Designing a minibinder against a Vibrio DUF3024 protein

The target is a DUF3024 domain-containing protein from Vibrio, possibly just one domain of it: MPSEIEIQRIKRRAEQLCHWRNENVSAELGKACFDIQAQQFVFYKTAFAVDSIHCQRDIEVAKLHYEPTGKQWHLFIRSNDNDINRDVEWQAHITHPMHVDALSLLSVIERDQDEYIWG

The starting design is a minibinder of 67 residues: LRYFEPPKESKAYFDRRFPELRGLFREAKRRGDERAARRYARLIEEAAEEHRESLRAVRRREAAAAQ

A model of the two together, with the target as the first chain:
């Protein structure tokens, strides 16, 4: 199980990641957010549908999950190609599926060099 | 990265440009001008790609500066 200290470090880094993105990326491309559930950090973007200017949609884009057996973090990305209206299907990140240090995977989410996450 | 200044085509530019284009799109649809509506939809997509490209340029400069 990750320690409370490690969880707080991940949380602070995730907050910085979302804050940076929201300072530098137009809301048109979706505002970055995350949620914490048990052993998971779920990242999503809040976007408006084309003809729903009063309705925001939360589109889940990445998930960090702690696997206690291997004592390592797994990075998942959304596998639902162009169908953002369905419940998310998770797949492992193509090139960075796991790491013992969650901060390394947060850097992958932040940089998104292959554009698998924020789209 | 928090204090890194974005390139010329900054968030502020796109935050103004997107509502402008969406307003033009909605007006074209309201008057039934489908040709104009398709043109504005393309401009919205082009602006989104321009914004993404400006963000890629930021990442490339950060990578170069780290060397």

The site centres on a short target loop, Val25 and Ser26, flanked by helical residues: Glu23 and Asn24 on one side, Glu28 and Leu29 on the other. From the binder's first helix, Lys11 lies along target residues 23 to 26, Asp15 hydrogen bonds to Ser26, Phe18 rests on Ser26 and Glu28, and Arg22 forms a salt bridge with Glu28. From its second helix, His51 touches Ser26 and Leu29, Leu55 covers Val25, and Arg56 and Arg59 pair with Glu115 in another target loop.

Every structure and binding effect described here is predicted by computation, not measured in a laboratory. Each round alters the incumbent, the best design so far, and is judged against it.

Round 1. If R2P is made, the binder is predicted to bind the target equally well. Position 2 lies in the binder's N-terminal loop, where neither arginine nor proline holds a steady contact. Losing a charge and stiffening the backbone here apparently matter little, and the starting design remains the incumbent.

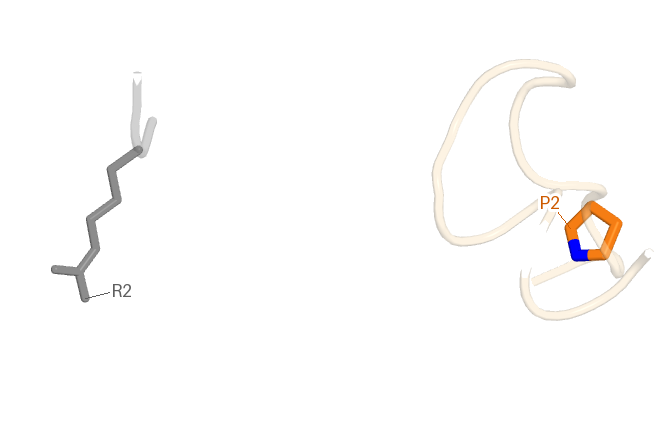
R2P with the old binder overlaid on the new pose, the old side chain gray and the new one orange; target residues, blue in these close-ups, are too distant to appear. These views use one predicted model apiece and draw its polar contacts as dashes; the text counts only contacts that most of the models share.

Round 2. In terms of predicted binding, L1V is neither a gain nor a loss. The binder's first residue has no lasting contact with the target as leucine or as the smaller valine. The substitution is not kept.

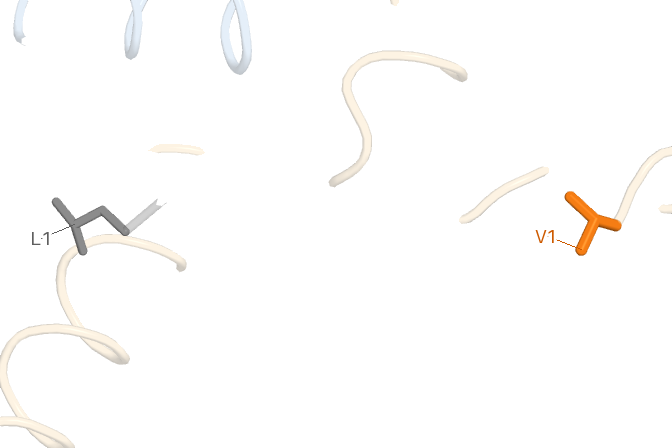
L1V with the old binder overlaid on the new pose and no target residue close enough to draw.

Round 3. F14S leaves the design a weaker binder in the prediction. Phe14, in the binder's first helix, only grazes the target's Ser26, yet the serine variant cannot be placed on the target with confidence. So light a contact hardly explains the loss. The ring may instead support the binder's own fold or the neighbouring side chains that meet the target. Phe14 stays.

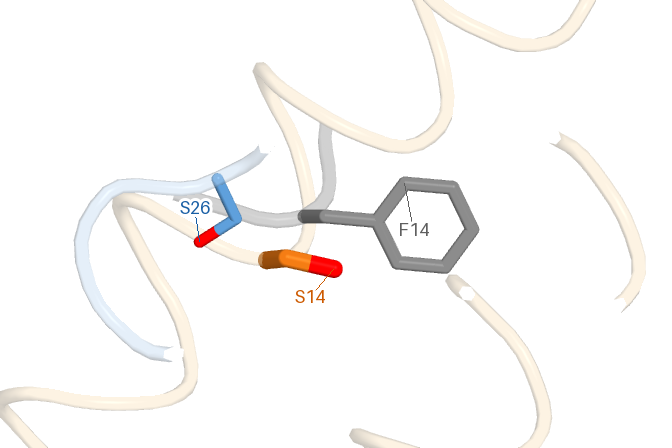
F14S beside the target's Ser26.

Round 4. With I44V applied, modelled binding is maintained. Ile44, in the binder's second helix, brushes the target's Glu28, while valine sits against Val50 in a nearby target loop. Two valines make a reasonable hydrophobic pair, but a new contact need not bring a net gain, and the incumbent keeps isoleucine.

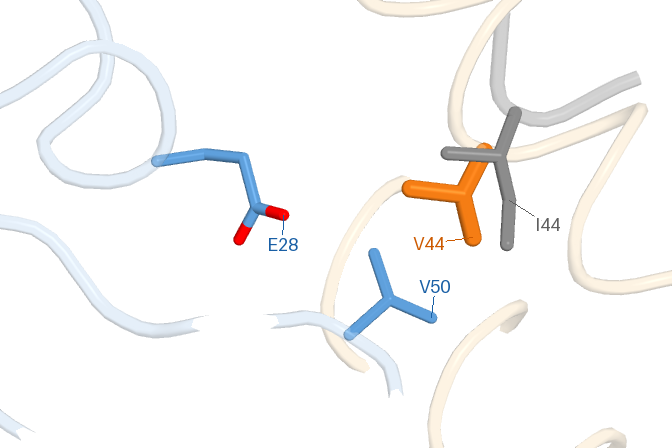
I44V with the target's Glu28 and Val50.

Round 5. K11Q+L55V seems, by computation, to diminish affinity sharply. The binder's Lys11 runs along the target's Glu23, Asn24, Val25 and Ser26, and Leu55 meets Val25 from the other helix. Glutamine is shorter than lysine and uncharged, while valine reaches less far than leucine and suits a helix less well. No reliable pose emerges. Either substitution could be responsible, and both are dropped.

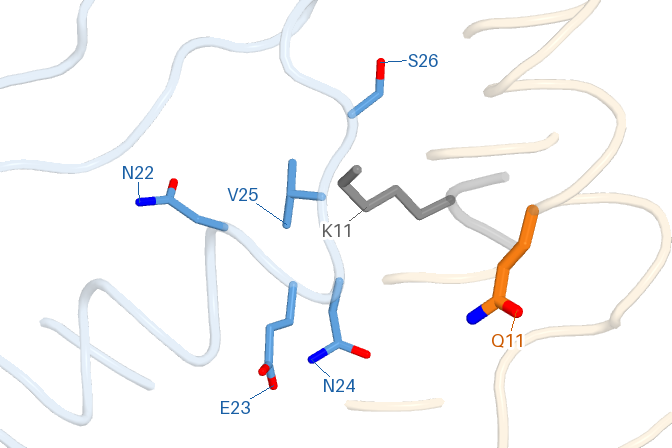
K11Q overlaid on the earlier design's pose, with target residues Asn22 to Ser26.

Round 6. If A48R+E62Q is made, the binder is expected to bind the target better. Ala48, in the binder's second helix, only skims the target's Leu29. Arginine reaches much further, lying against Glu28, Leu29 and Val50, forming a salt bridge with Glu28 and hydrogen bonding to the backbone of the target's Phe48. Elsewhere, the binder's Arg22 gains a hydrogen bond to the backbone of Ser52, and its Phe25 settles on Ile53.

Position 62 has no steady contact as glutamate or glutamine. The contacts therefore point toward Arg48, whose long stem and charged tip suit a partly hydrophobic, partly acidic patch, although this round cannot separate the two substitutions. Both enter the new incumbent.

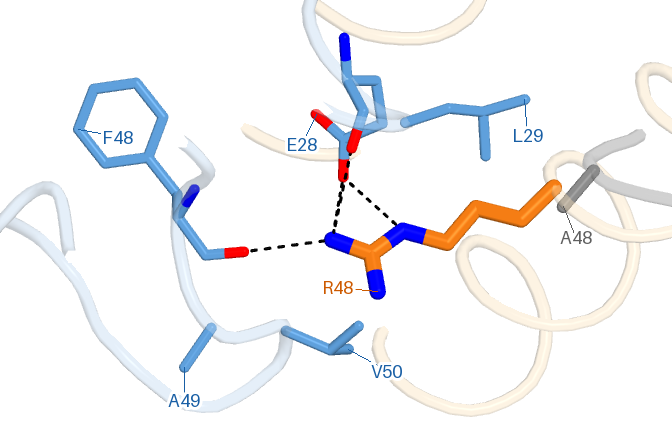
A48R with the target's Glu28, Leu29, Phe48, Ala49 and Val50.

Round 7. In terms of predicted binding, F18K+H51Q is a long step backward. The binder's Phe18 rests on the target's Ser26 and Glu28, while His51 touches Ser26 and Leu29 and hydrogen bonds to the Ser26 backbone. Lysine might in principle pair with Glu28, and glutamine can donate a hydrogen bond, yet the variant has no dependable pose. Removing two flat rings from around one serine may spoil the fit, though the blame cannot be divided. The pair is discarded.

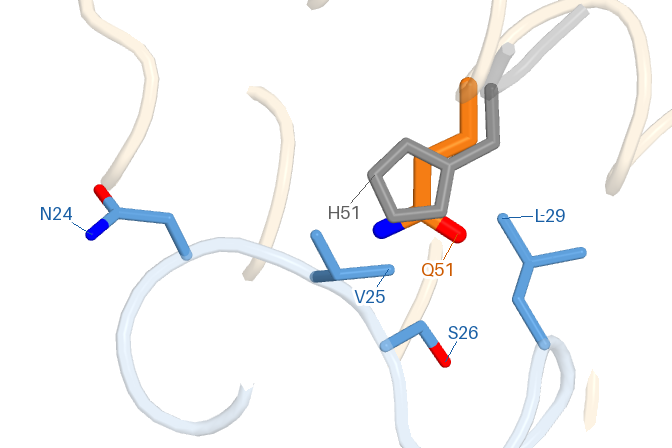
H51Q overlaid on the earlier design's pose, with the target's Asn24, Val25, Ser26 and Leu29.

Round 8. F18A leaves the design a far weaker binder in the model. Alanine removes the ring that covers the target's Ser26 and Glu28, and again the complex cannot be modelled with confidence. This substitution stands alone, so it shows that losing Phe18 is enough to cause a large drop. The ring probably supplies a packing surface that neither a methyl group nor a flexible lysine can match. Phe18 is retained.

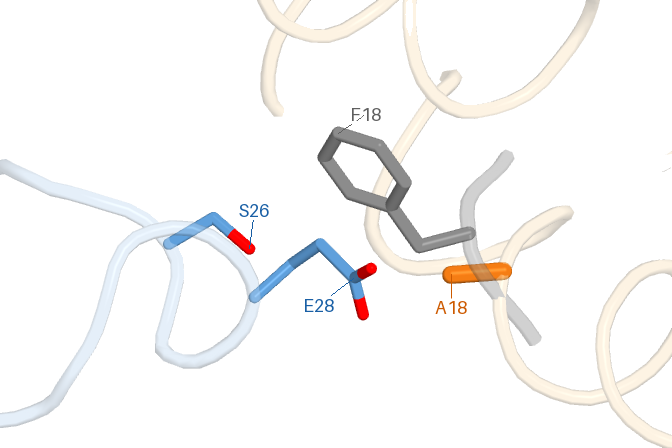
F18A overlaid on the earlier design's pose, with the target's Ser26 and Glu28.

Round 9. With R56L applied, computed binding is reduced. Arg56, in the binder's second helix, both touches the target's Glu115 and forms a salt bridge with it. Leucine preserves the touch but cannot pair with the charge, and the binder's Arg59 now comes close to the target's Arg21, another positive residue. The lost attraction and the added repulsion plausibly account for the result. Arg56 remains.

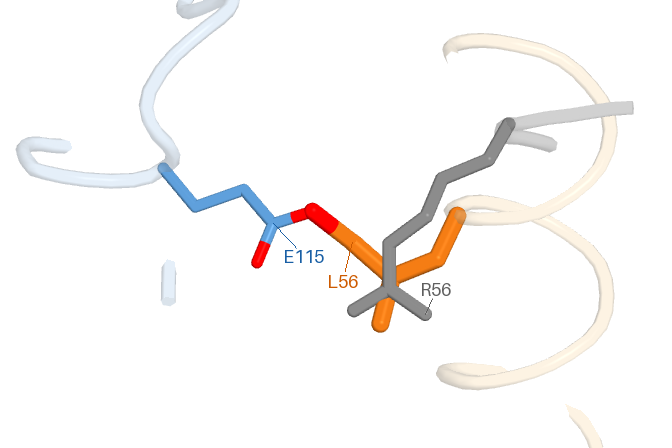
R56L beside the target's Glu115.

Round 10. A41S+H51V seems to diminish predicted affinity greatly. Binder position 41 just reaches the target's Val50 as either alanine or serine. At position 51, valine still meets Leu29 but gives up Ser26, including the backbone hydrogen bond, which its side chain cannot make.

The effects spread. The binder's Phe25 leaves Ile53 and its Arg48 loses the bond to the Phe48 backbone, while Arg59 finds the backbones of the target's Arg111 and Asp112. This suggests a shift in how the binder sits. H51V is the likelier cause, though it is not tested alone, and neither substitution is kept.

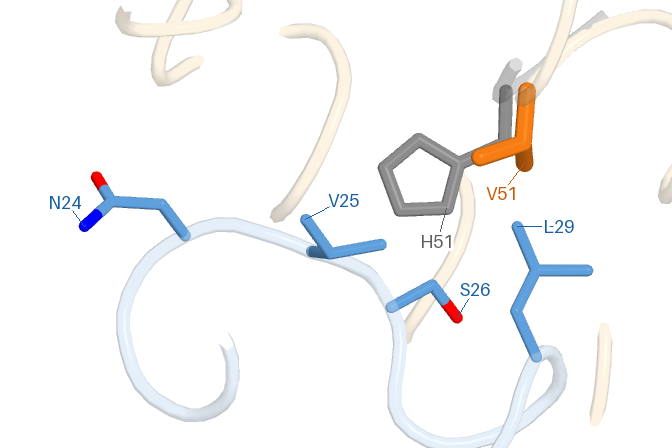
H51V with the target's Asn24, Val25, Ser26 and Leu29.

Round 11. If R2P is made again, now on the incumbent carrying A48R+E62Q, the binder should bind equally well according to the prediction. Neither residue at this loop position engages the target steadily, just as in round 1. The incumbent stands.

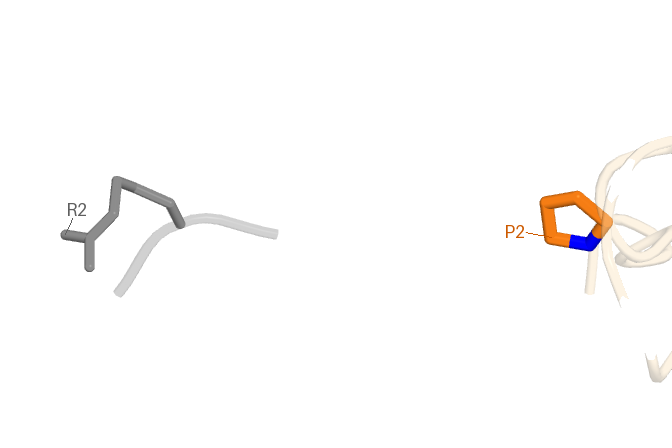
R2P with the old binder overlaid on the new pose and no target residue within drawing range.

Round 12. In terms of modelled binding, K11R+H51R is a major step backward. Arginine preserves the charge of the binder's Lys11 but brings a broader tip to target residues 23 to 26. At position 51 it replaces a compact ring beside Ser26 and Leu29 with a long, charged chain. No trustworthy pose results. One or both positions may demand a particular shape, and the pair is rejected.

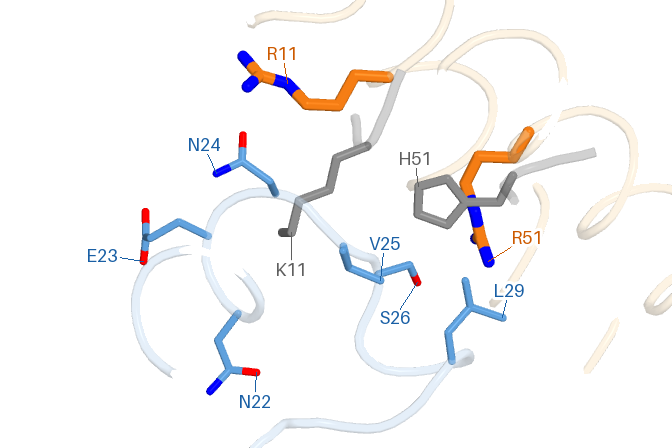
K11R+H51R overlaid on the earlier design's pose, with target residues Asn22 to Ser26 and Leu29.

Round 13. P19R leaves the design a stronger binder by prediction. Neither residue makes a steady target contact, so the contacts offer no explanation. Position 19 does lie in the binder's first helix, between the interface residues Phe18 and Arg22. Proline lacks the backbone NH that a helix uses for hydrogen bonding, so replacing it may steady this stretch. Arg19 joins the incumbent.

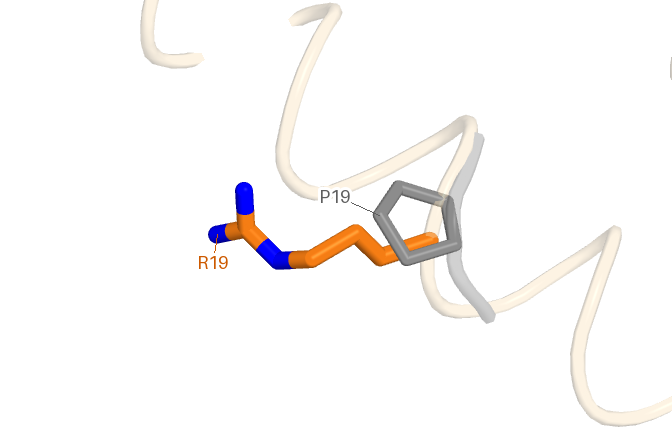
P19R, with no target residue near enough to be drawn.

Round 14. With K11L+K29R applied, predicted binding is severely reduced. Leucine puts a branched hydrocarbon where the binder's Lys11 follows the largely polar target residues 23 to 26. Lys29, further along the same binder helix, lies against the target's Ile53, and arginine is a conservative replacement. The variant's position on the target is uncertain. Every variant lacking Lys11 has fared badly, which casts suspicion on K11L, but each carries a second substitution. Both lysines stay.

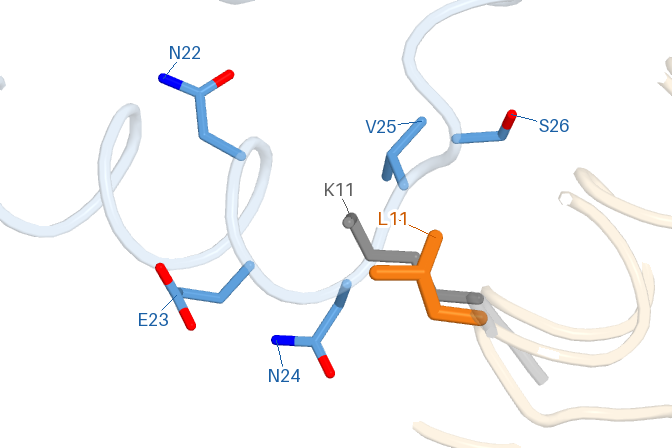
K11L with target residues Asn22 to Ser26.

Round 15. K29H seems to leave computed affinity intact. Histidine rests on the target's Ile53 just as the binder's lysine does. This contact appears to need only some surface to lean on, with no special requirement for a full positive charge. The incumbent is unchanged.

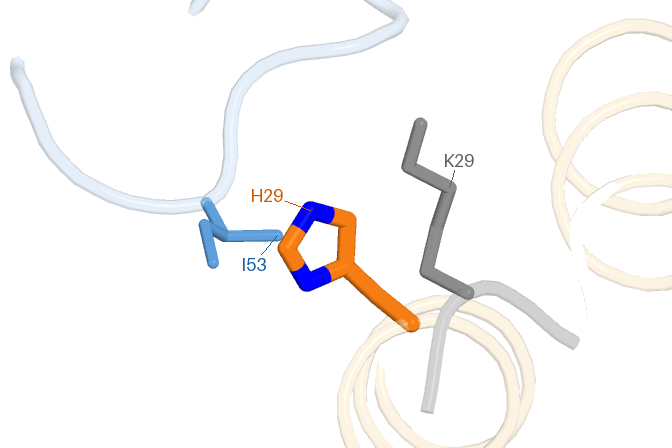
K29H beside the target's Ile53.

Round 16. If Y3R is made, the binder is expected to bind equally well. Exchanging an aromatic ring for a positive charge is a big chemical change, but neither side chain in the binder's N-terminal loop keeps hold of the target. Tyr3 stays.

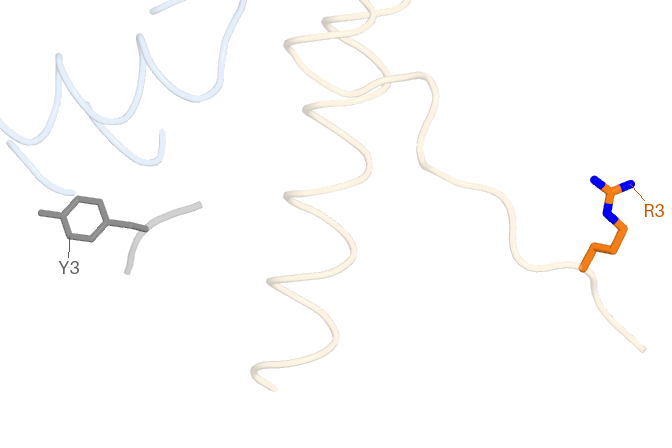
Y3R with the old binder overlaid on the new pose and no target residue close enough to show.

Round 17. In terms of predicted binding, R2N is level with the incumbent and is not adopted. Asparagine, like arginine and proline at this binder position, finds no steady partner on the target.

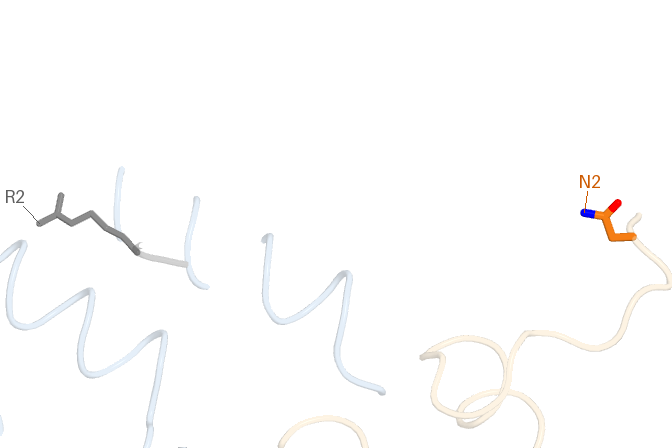
R2N with the old binder overlaid on the new pose and no target residue near enough to draw.

Round 18. P6N leaves the design a stronger binder in the model. Pro6, in the loop leading into the binder's first helix, touches the target's Asn24. Asparagine has no steady contact, and the binder's Pro7 takes over against Asn24. That exchange alone does not explain the gain. Asparagine often caps the start of a helix, and it may do so here or simply let the loop settle more comfortably. Asn6 is carried forward.

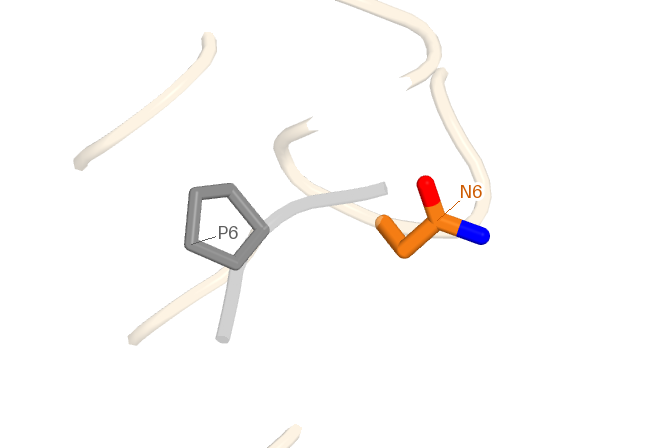
P6N with the old binder overlaid on the new pose and no target residue close enough to appear.

Round 19. With R48F applied, binding is predicted to be reduced. Phenylalanine covers the same target residues as the binder's arginine, Glu28, Leu29 and Val50, but loses the salt bridge with Glu28 and the hydrogen bonds to the backbones of Glu28 and Phe48. The binder's Arg22 adds packing against Glu28 without making up the difference. Bulk alone appears insufficient, which supports a role for the polar tip of Arg48. The substitution is dropped.

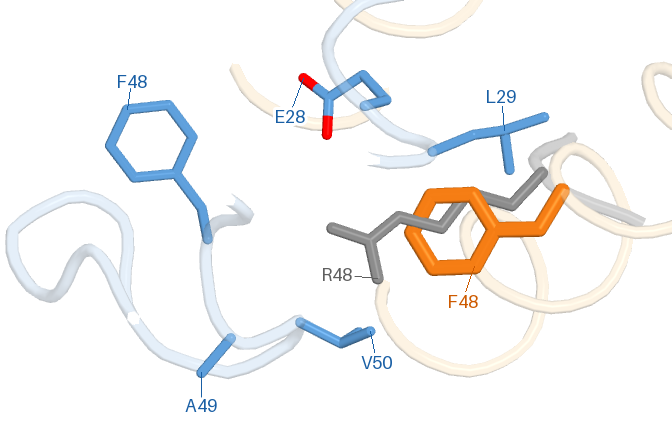
R48F with the target's Glu28, Leu29, Phe48, Ala49 and Val50.

The best design overall carries P6N+P19R+A48R+E62Q: LRYFENPKESKAYFDRRFRELRGLFREAKRRGDERAARRYARLIEEAREEHRESLRAVRRRQAAAAQ

It is predicted to bind far better than the starting design, and its interface is modelled with confidence.

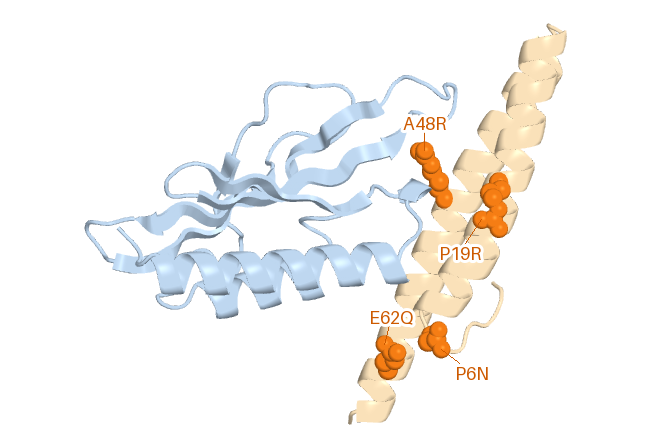
The final complex, with the target pale blue, the binder pale orange and the side chains that differ from the start as orange spheres.

The predictions favor a binder that fits closely around the target's Val25 and Ser26. Phe18 supplies a broad ring over Ser26 and Glu28, Asp15 and His51 supply hydrogen bonds to Ser26, and Phe14 matters despite its light contact. Lys11 along the polar stretch and Leu55 on Val25 are best preserved, although the evidence for them, as for His51, comes only from paired substitutions.

Around this centre, the predictions favor arginines facing the target's acidic residues: Arg22 and Arg48 at Glu28, and Arg56 and Arg59 at Glu115. Arg22 and Arg48 also bond to the target backbone between Phe48 and Ser52 and pack against Val50. Asparagine at binder position 6 and arginine at 19 are preferred to proline, perhaps for the sake of the first helix, while positions 1 to 3, 29 and 44 tolerate the single substitutions tried. The changes to avoid are shrinking Phe14 or Phe18, disturbing the side chains that enclose Ser26, and trading the salt bridges of Arg48 or Arg56 for purely hydrophobic contact.